# Reshaping a nanobody against a DUF192 protein

The surface covered by this nanobody was a stretch of loops with exposed aromatic and proline side chains, bordered by charged helical residues. It belonged to a DUF192 domain-containing protein from an Alphaproteobacteria bacterium. Every structure and outcome here was computed, and none was measured.

Target sequence: MRMLFILIFLIIYSTSSVEAQTCLCIRTAHASTAPCIMAEAARTDAEHRIGLMHRQSLLPHEGMLFFYHPPQPIFMWMKNTLVALDIVFLDHSRTIIHRELNAQPHDLTPRGTSAPVAYVLEVPHGTASAYQMDIGTKLIWNNP

Starting nanobody: EVQLVESGGGLVQAGGSLRLSCVASGITISNNQMAWYRQPPGNERDWVATIVGSRIVYADSVKGRFTVSRDNAKNTLYLQMNSLEPEDTATYYCWDGFEGIWGQGTLVTVSS

The predicted pose of the binder on its target:
Amino acid sequence: MRMLFILIFLIIYSTSSVEAQTCLCIRTAHASTAPCIMAEAARTDAEHRIGLMHRQSLLPHEGMLFFYHPPQPIFMWMKNTLVALDIVFLDHSRTIIHRELNAQPHDLTPRGTSAPVAYVLEVPHGTASAYQMDIGTKLIWNNP
Amino acid sequence: EVQLVESGGGLVQAGGSLRLSCVASGITISNNQMAWYRQPPGNERDWVATIVGSRIVYADSVKGRFTVSRDNAKNTLYLQMNSLEPEDTATYYCWDGFEGIWGQGTLVTVSS
Repeated sequence: MRMLFILIFLIIYSTSSVEAQTCLCIRTAHASTAPCIMAEAARTDAEHRIGLMHRQSLLPHEGMLFFYHPPQPIFMWMKNTLVALDIVFLDHSRTIIHRELNAQPHDLTPRGTSAPVAYVLEVPHGTASAYQMDIGTKLIWNNP
Repeated sequence: EVQLVESGGGLVQAGGSLRLSCVASGITISNNQMAWYRQPPGNERDWVATIVGSRIVYADSVKGRFTVSRDNAKNTLYLQMNSLEPEDTATYYCWDGFEGIWGQGTLVTVSS
């Protein structure tokens, strides 16, 4: 009983990736069969506040997709963020309208656009270029 | 405890003016991304205006009539609303976009 409870607790602790059930497969519309970016979803105010804070590393195909409703100007910062990011801003049609490349760790400078934004995609620096995420590109994913 | 508290709502005739206040406690709002939203009766919440640093952006429906300002000494965000129209009737909310915090709202009613 003593060791079994510790193992169950460790199994739950070691499978924390299963609790990220909101991961999305994000592609550009012109490369719909290419390997995707696996993005965690940030939908709530609490999830938006945390974002990618405290992540020690991210793989090039990992990221976070932030959901905003209604569409509005959105600015992002690098508070408590330990990896350099590319920040990609999308309108309601999932089209890239603005990019902030190579946002540096801990930089509190607000980064964004005055145009209405419905989604923000954060990926490691270099990923936006590698996946050809240029302004005017449409992104696709399966969930709302 | 972190809070945003709106005040200054009320009943006003069309063409009139109101000034809304949003007082922050538990956080410092200087240079934060702050915004005003409104929810008309029976409708979805609409974006009104955003301030971040020295930049201010307005929804097209309020440009030229509404002015956002921030008093860092009072830790307070303002919305000056002029030339009010019946379509401006709504509950107005203050939002801190970096902290992800909403106020409870203040009701504005514009009578024709």

Numbering runs sequentially along each chain, without an antibody scheme. At the start, the binder's Q33, V52, R55 and F98 surrounded target F75, while its framework residues Y37 and W47 met target Q72. Binder E99 and W102 reached target R49 and D45, respectively.

## 1. M34L

We began with M34L in CDR1, and the predicted effect was positive. Neither side chain kept in contact with the target, although binder E99 gained a salt bridge to target R49. Leucine may have adjusted the binder's internal packing. This became the running best.

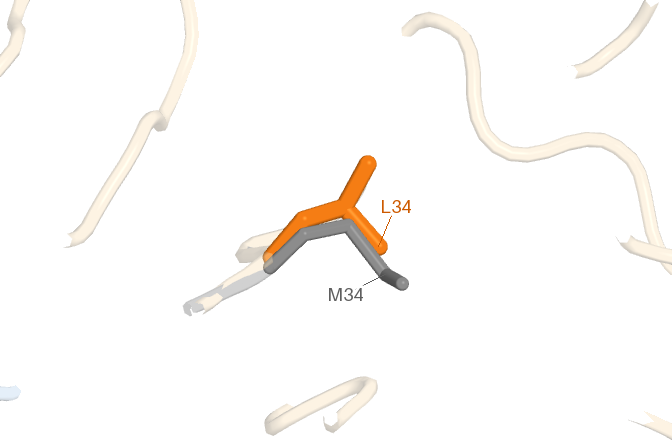
M34L with no target residue near enough to draw; close-ups show old side chains in gray, new ones in orange and target residues in blue. These views use one predicted model apiece and draw its polar contacts as dashes; the text follows the consensus of the predictions, so the two can differ.

## 2. N31M, Q33M, V52R, F98R

Together, N31M, Q33M, V52R and F98R had a strongly negative predicted effect. The complex could not be modelled reliably. Binder Q33 had hydrogen-bonded to the backbone of target F75, which methionine's side chain cannot do, and V52 and F98 had covered that residue's ring. Arginines probably suited this greasy patch poorly, but no replacement was isolated.

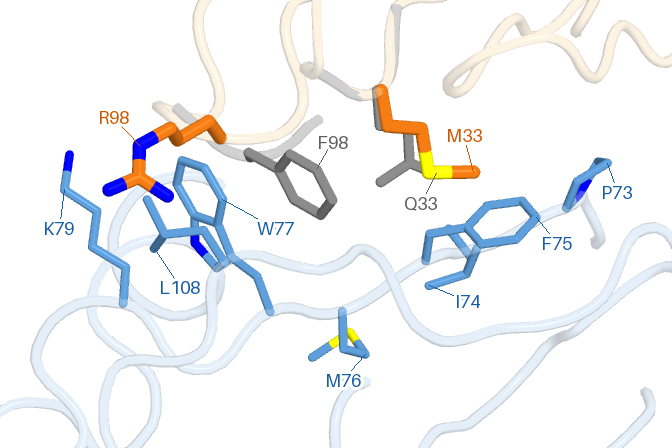
F98R and Q33M laid onto the earlier pose, near target I74, F75, M76 and W77.

## 3. V52I

For V52I in CDR2, the predicted effect was negative. Isoleucine lay against target F75 and P110 just as valine had, while the salt bridge from binder E99 to target R49 disappeared. The extra carbon may have crowded the site, though the contacts gave no clear explanation.

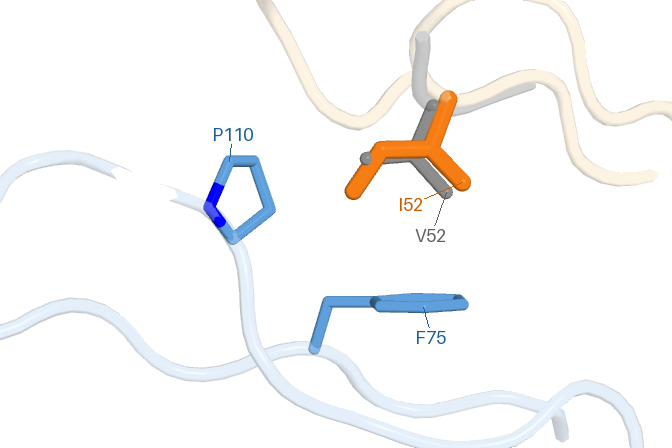
V52I beside target F75 and P110.

## 4. R55D

R55D, also in CDR2, came out negative in the prediction. Arginine's long side chain had rested on target F75, whereas the short aspartate made no lasting contact. The bridge to target R49 was again lost. Reach across the aromatic ring probably mattered here.

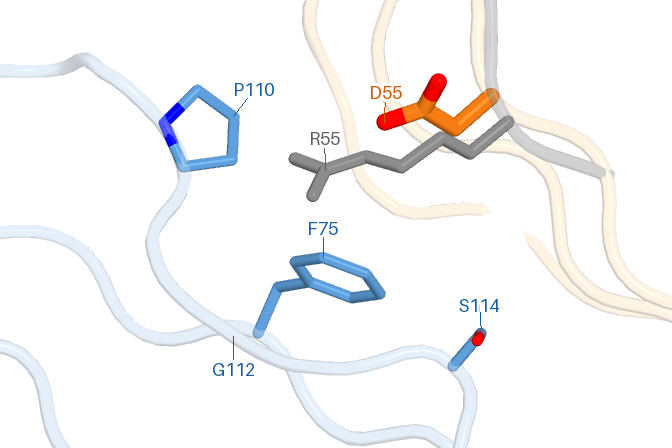
R55D with target F75, P110, G112 and S114.

## 5. R55V, E99T, G100D

Combining R55V, E99T and G100D gave a large negative predicted effect. No dependable binding arrangement emerged. The design removed the arginine against target F75 and the glutamate paired with target R49 and K79, and added an acid near target D45. Any of these could have contributed.

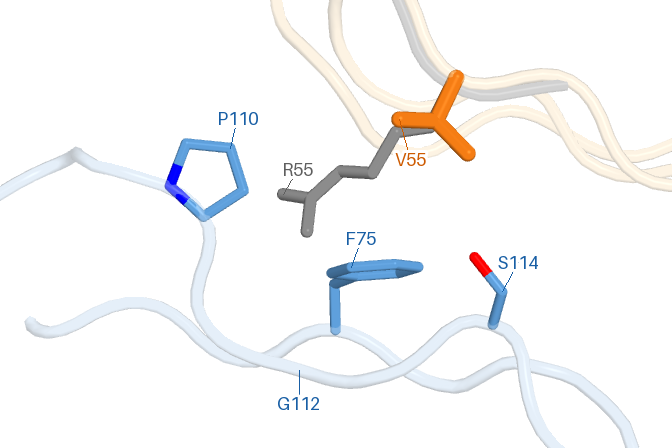
R55V laid onto the earlier pose, near target F75 and P110.

## 6. V57I

With V57I in CDR2, the predicted effect was positive. Isoleucine kept valine's contacts with target P73 and S114 and also reached F75, plausibly extending the hydrophobic cover. The bridge from binder E99 to target R49 vanished here too, so losing it need not be costly. V57I joined the running best.

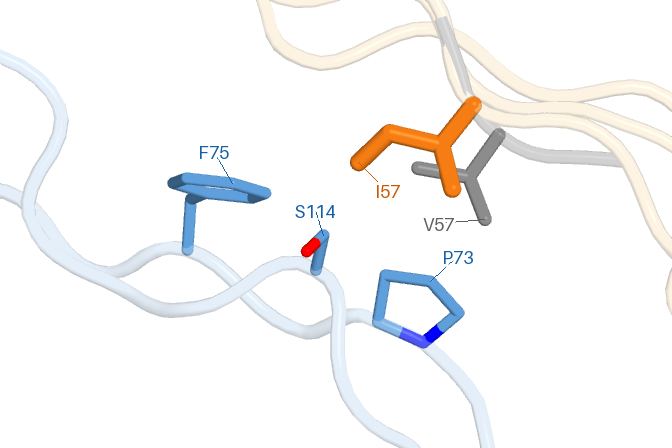
V57I among target P73, F75 and S114.

## 7. T28D, N31I, N32S, E99Y

Next came T28D, N31I and N32S in CDR1 with E99Y in CDR3, for a positive predicted effect. Tyrosine exchanged glutamate's salt bridge to target K79 for a hydrogen bond and laid its ring against target W77. Binder I31 only grazed W77, and D28 and S32 stayed clear of the target. The aromatic contact was a plausible contributor, but credit belonged to the set, and all four were carried forward.

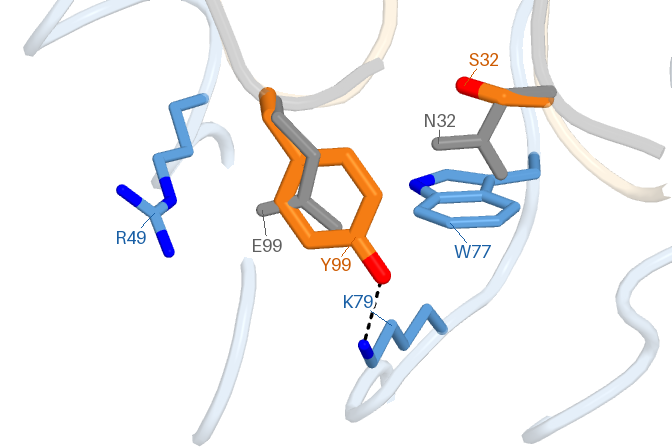
E99Y and N32S near target R49, W77 and K79.

## 8. I31V, F98V, Y99T, I101S

The predicted effect of I31V, F98V, Y99T and I101S was sharply negative. The binder's placement became uncertain. Its F98 had spanned target F75, M76, W77 and P110, with Y99 alongside on W77. Small branched side chains probably could not cover that much surface.

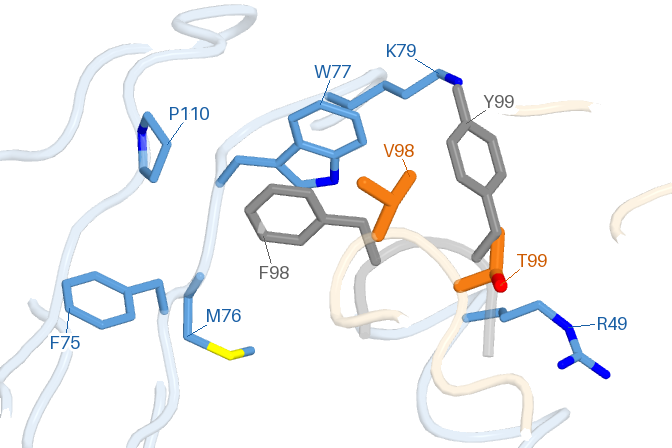
F98V and Y99T with target F75, M76, W77, K79 and P110.

## 9. G97K

On its own, G97K in CDR3 had a negative predicted effect. Where glycine had made no regular contact, lysine pressed against target Y68 and I74 and hydrogen-bonded to Y68 and the F75 backbone. Binder Q33 and Y37 also gained contacts, but F98 lost target P110. Making room for lysine may have disturbed the existing fit.

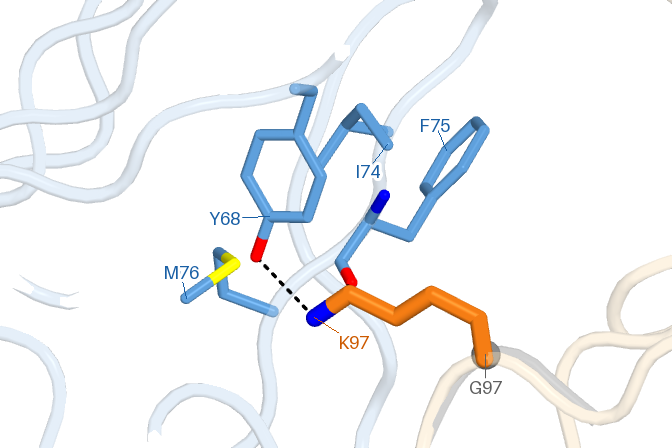
G97K near target Y68, I74, F75 and M76.

## 10. T50P, Y99L, G100H, I101V

T50P, Y99L, G100H and I101V proved heavily negative in the prediction. Proline settled against target P73, and histidine against target D45, H48 and R49. However, leucine lost tyrosine's hold on target W77 and K79. Binder Q33 also lost its hydrogen bond to the F75 backbone, and F98 came away from target F75 and M76. Gains at the edges apparently could not offset damage at the center.

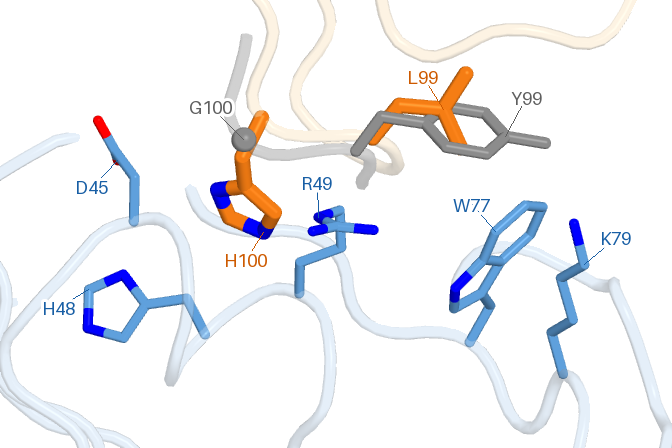
G100H and Y99L with target D45, H48, R49, W77 and K79.

## 11. W95G, G97K, G100F

The CDR3 replacements W95G, G97K and G100F produced a positive predicted effect. Phenylalanine covered target D45, H48 and R49, where glycine had only brushed D45. Lysine now hydrogen-bonded to target Q72 and the P73 backbone, and binder F98 kept its contacts.

Binder W95 had lightly touched target D45, Q72 and I74, so its removal may have made room for a lysine that was unfavorable alone. That explanation was not tested separately, and all three entered the running best.

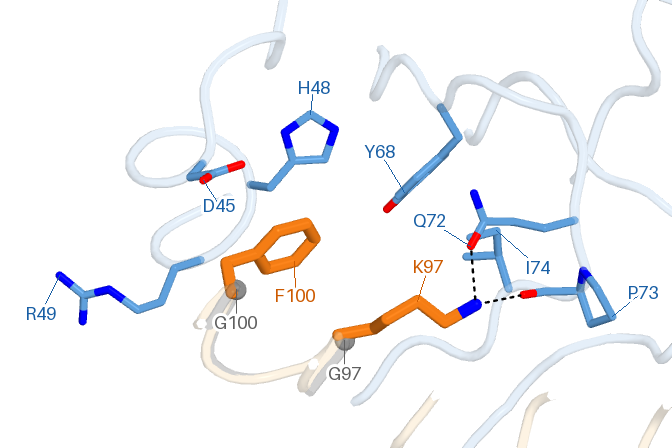
G100F and G97K with target D45, H48, R49, Q72 and P73.

## 12. F98W

Enlarging the ring with F98W had a negative predicted effect. Tryptophan met the same target residues, F75, M76, W77 and P110, so the contacts did not explain the result. Phenylalanine may simply have matched the space better.

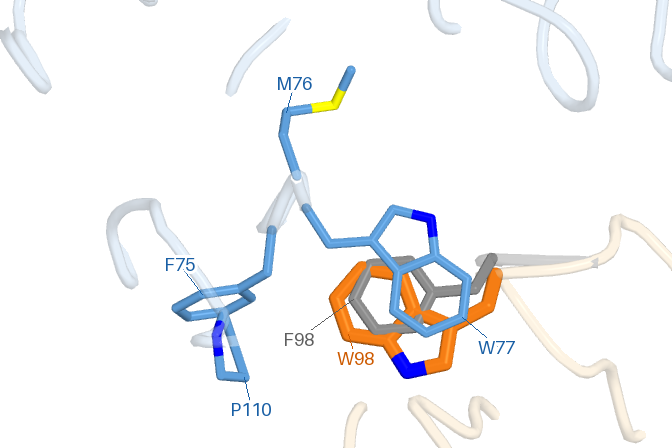
F98W against target F75, M76, W77 and P110.

## 13. I31N, Y99E, F100G

I31N, Y99E and F100G restored the starting residues, and the predicted effect was roughly neutral. The rings left target W77 and the helix, but glutamate formed salt bridges with target R49 and K79, and binder W102 leaned on target D45. Charge pairing seemed able to stand in for aromatic packing. The running best was unchanged.

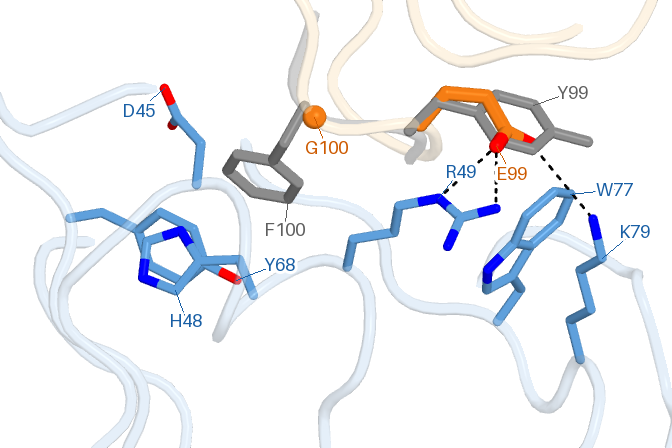
Y99E and F100G near target D45, H48, R49, W77 and K79.

## 14. S32Y, L34I, Y99E, F100G

A large negative predicted effect followed S32Y, L34I, Y99E and F100G. The model offered no trustworthy complex. Since the last two replacements had been tolerated in design 13, suspicion fell on the CDR1 pair. Neither S32 nor L34 had engaged the target, so added bulk or branching may have distorted the binder's loop.

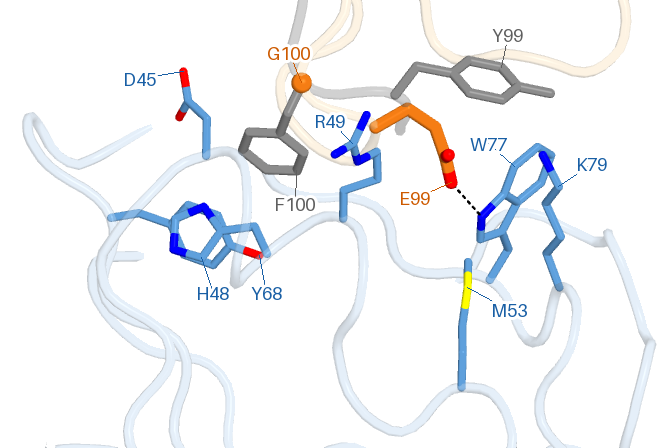
Y99E and F100G with target D45, R49, M53, W77 and K79.

## 15. S54D, Y99E, F100G

For S54D with Y99E and F100G, the predicted effect was about neutral. Binder position 54 remained away from the target. The ring contacts gave way to a salt bridge between glutamate and target K79, and binder K97 lost its hydrogen bond to target Q72. The two rings again looked replaceable, but the running best stood.

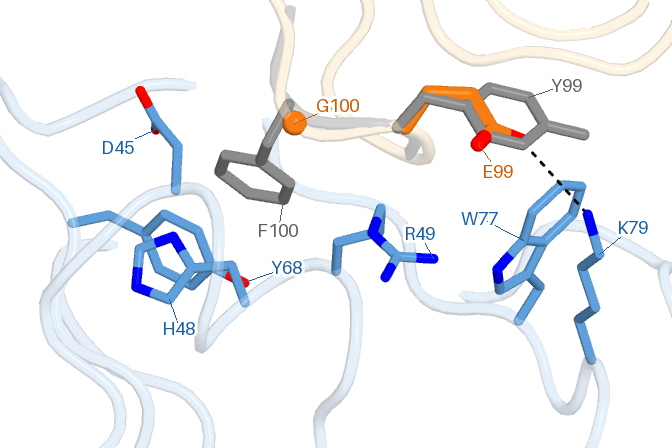
Y99E and F100G beside target D45, H48, R49, W77 and K79.

## 16. T50F, R55T, F100N

T50F, R55T and F100N were strongly negative in predicted effect. No credible docked structure resulted. Because binder F100 had been dispensable in other designs, the CDR2 changes were likelier causes. A ring at position 50 may have crowded target P73, which threonine had only skimmed, and position 55 lost the arginine that reached target F75.

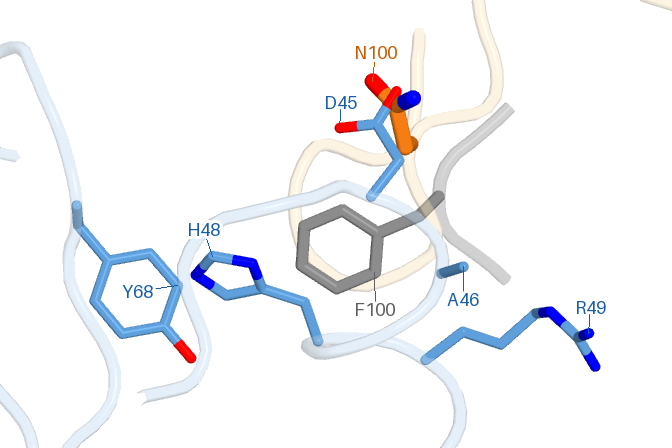
F100N laid onto the earlier pose, near target D45, H48 and R49.

## 17. I31A, Y99A, F100H

With I31A, Y99A and F100H, the predicted effect was markedly negative. Histidine lay against target H48 and R49, with a backbone hydrogen bond to R49, but lost D45. Neither alanine held target W77, and nothing at binder position 99 engaged target K79. Losing tyrosine without glutamate's compensating charge may have been the main cost, though it was not isolated.

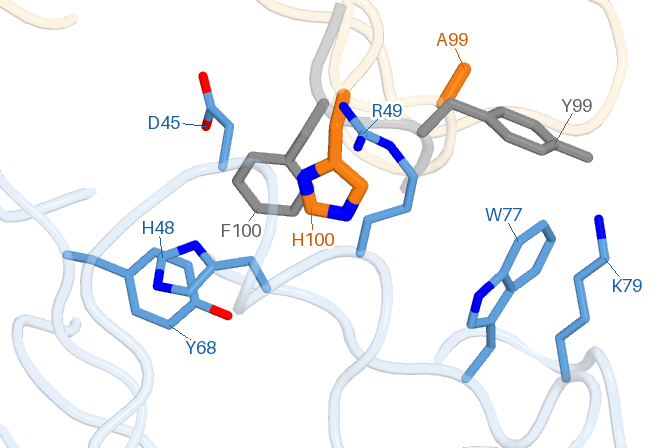
F100H and Y99A with target D45, H48, R49, W77 and K79.

## What this target wants from a binder

Design 11 was the best overall, with a confidently modelled interface and a large positive predicted effect relative to the start. It carried T28D, N31I, N32S, M34L, V57I, W95G, G97K, E99Y and G100F.

Final nanobody: EVQLVESGGGLVQAGGSLRLSCVASGIDISISQLAWYRQPPGNERDWVATIVGSRIIYADSVKGRFTVSRDNAKNTLYLQMNSLEPEDTATYYCGDKFYFIWGQGTLVTVSS

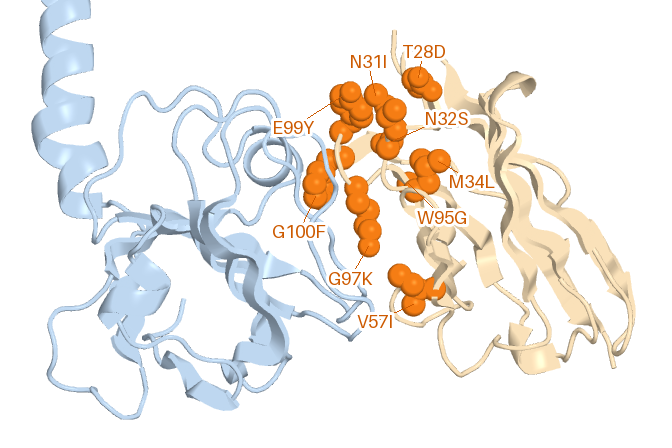
The final complex, with the target pale blue, the binder pale orange and side chains that differ from the start as orange spheres.

The predictions favored a close-fitting cover around target F75: binder V52, I57 and F98, the long side chain of R55, and Q33 bonding to the backbone. Framework residues Y37, E44, W47 and W102 held the surroundings, though they were never varied.

At binder position 99, they favored a partner for target K79, either tyrosine, which also covered W77, or glutamate. Position 100 accepted phenylalanine against the helix, or glycine alongside E99. Lysine at 97 was favored only together with G95 and F100.

The predictions argued against extra bulk at binder positions 52 and 98 and a short acid at 55. With less certainty, since these changes came in groups, they also disfavored replacing T50, putting arginine at 52 or 98, and leaving K79 without a partner. New contacts were a poor trade when the fit around F75 loosened.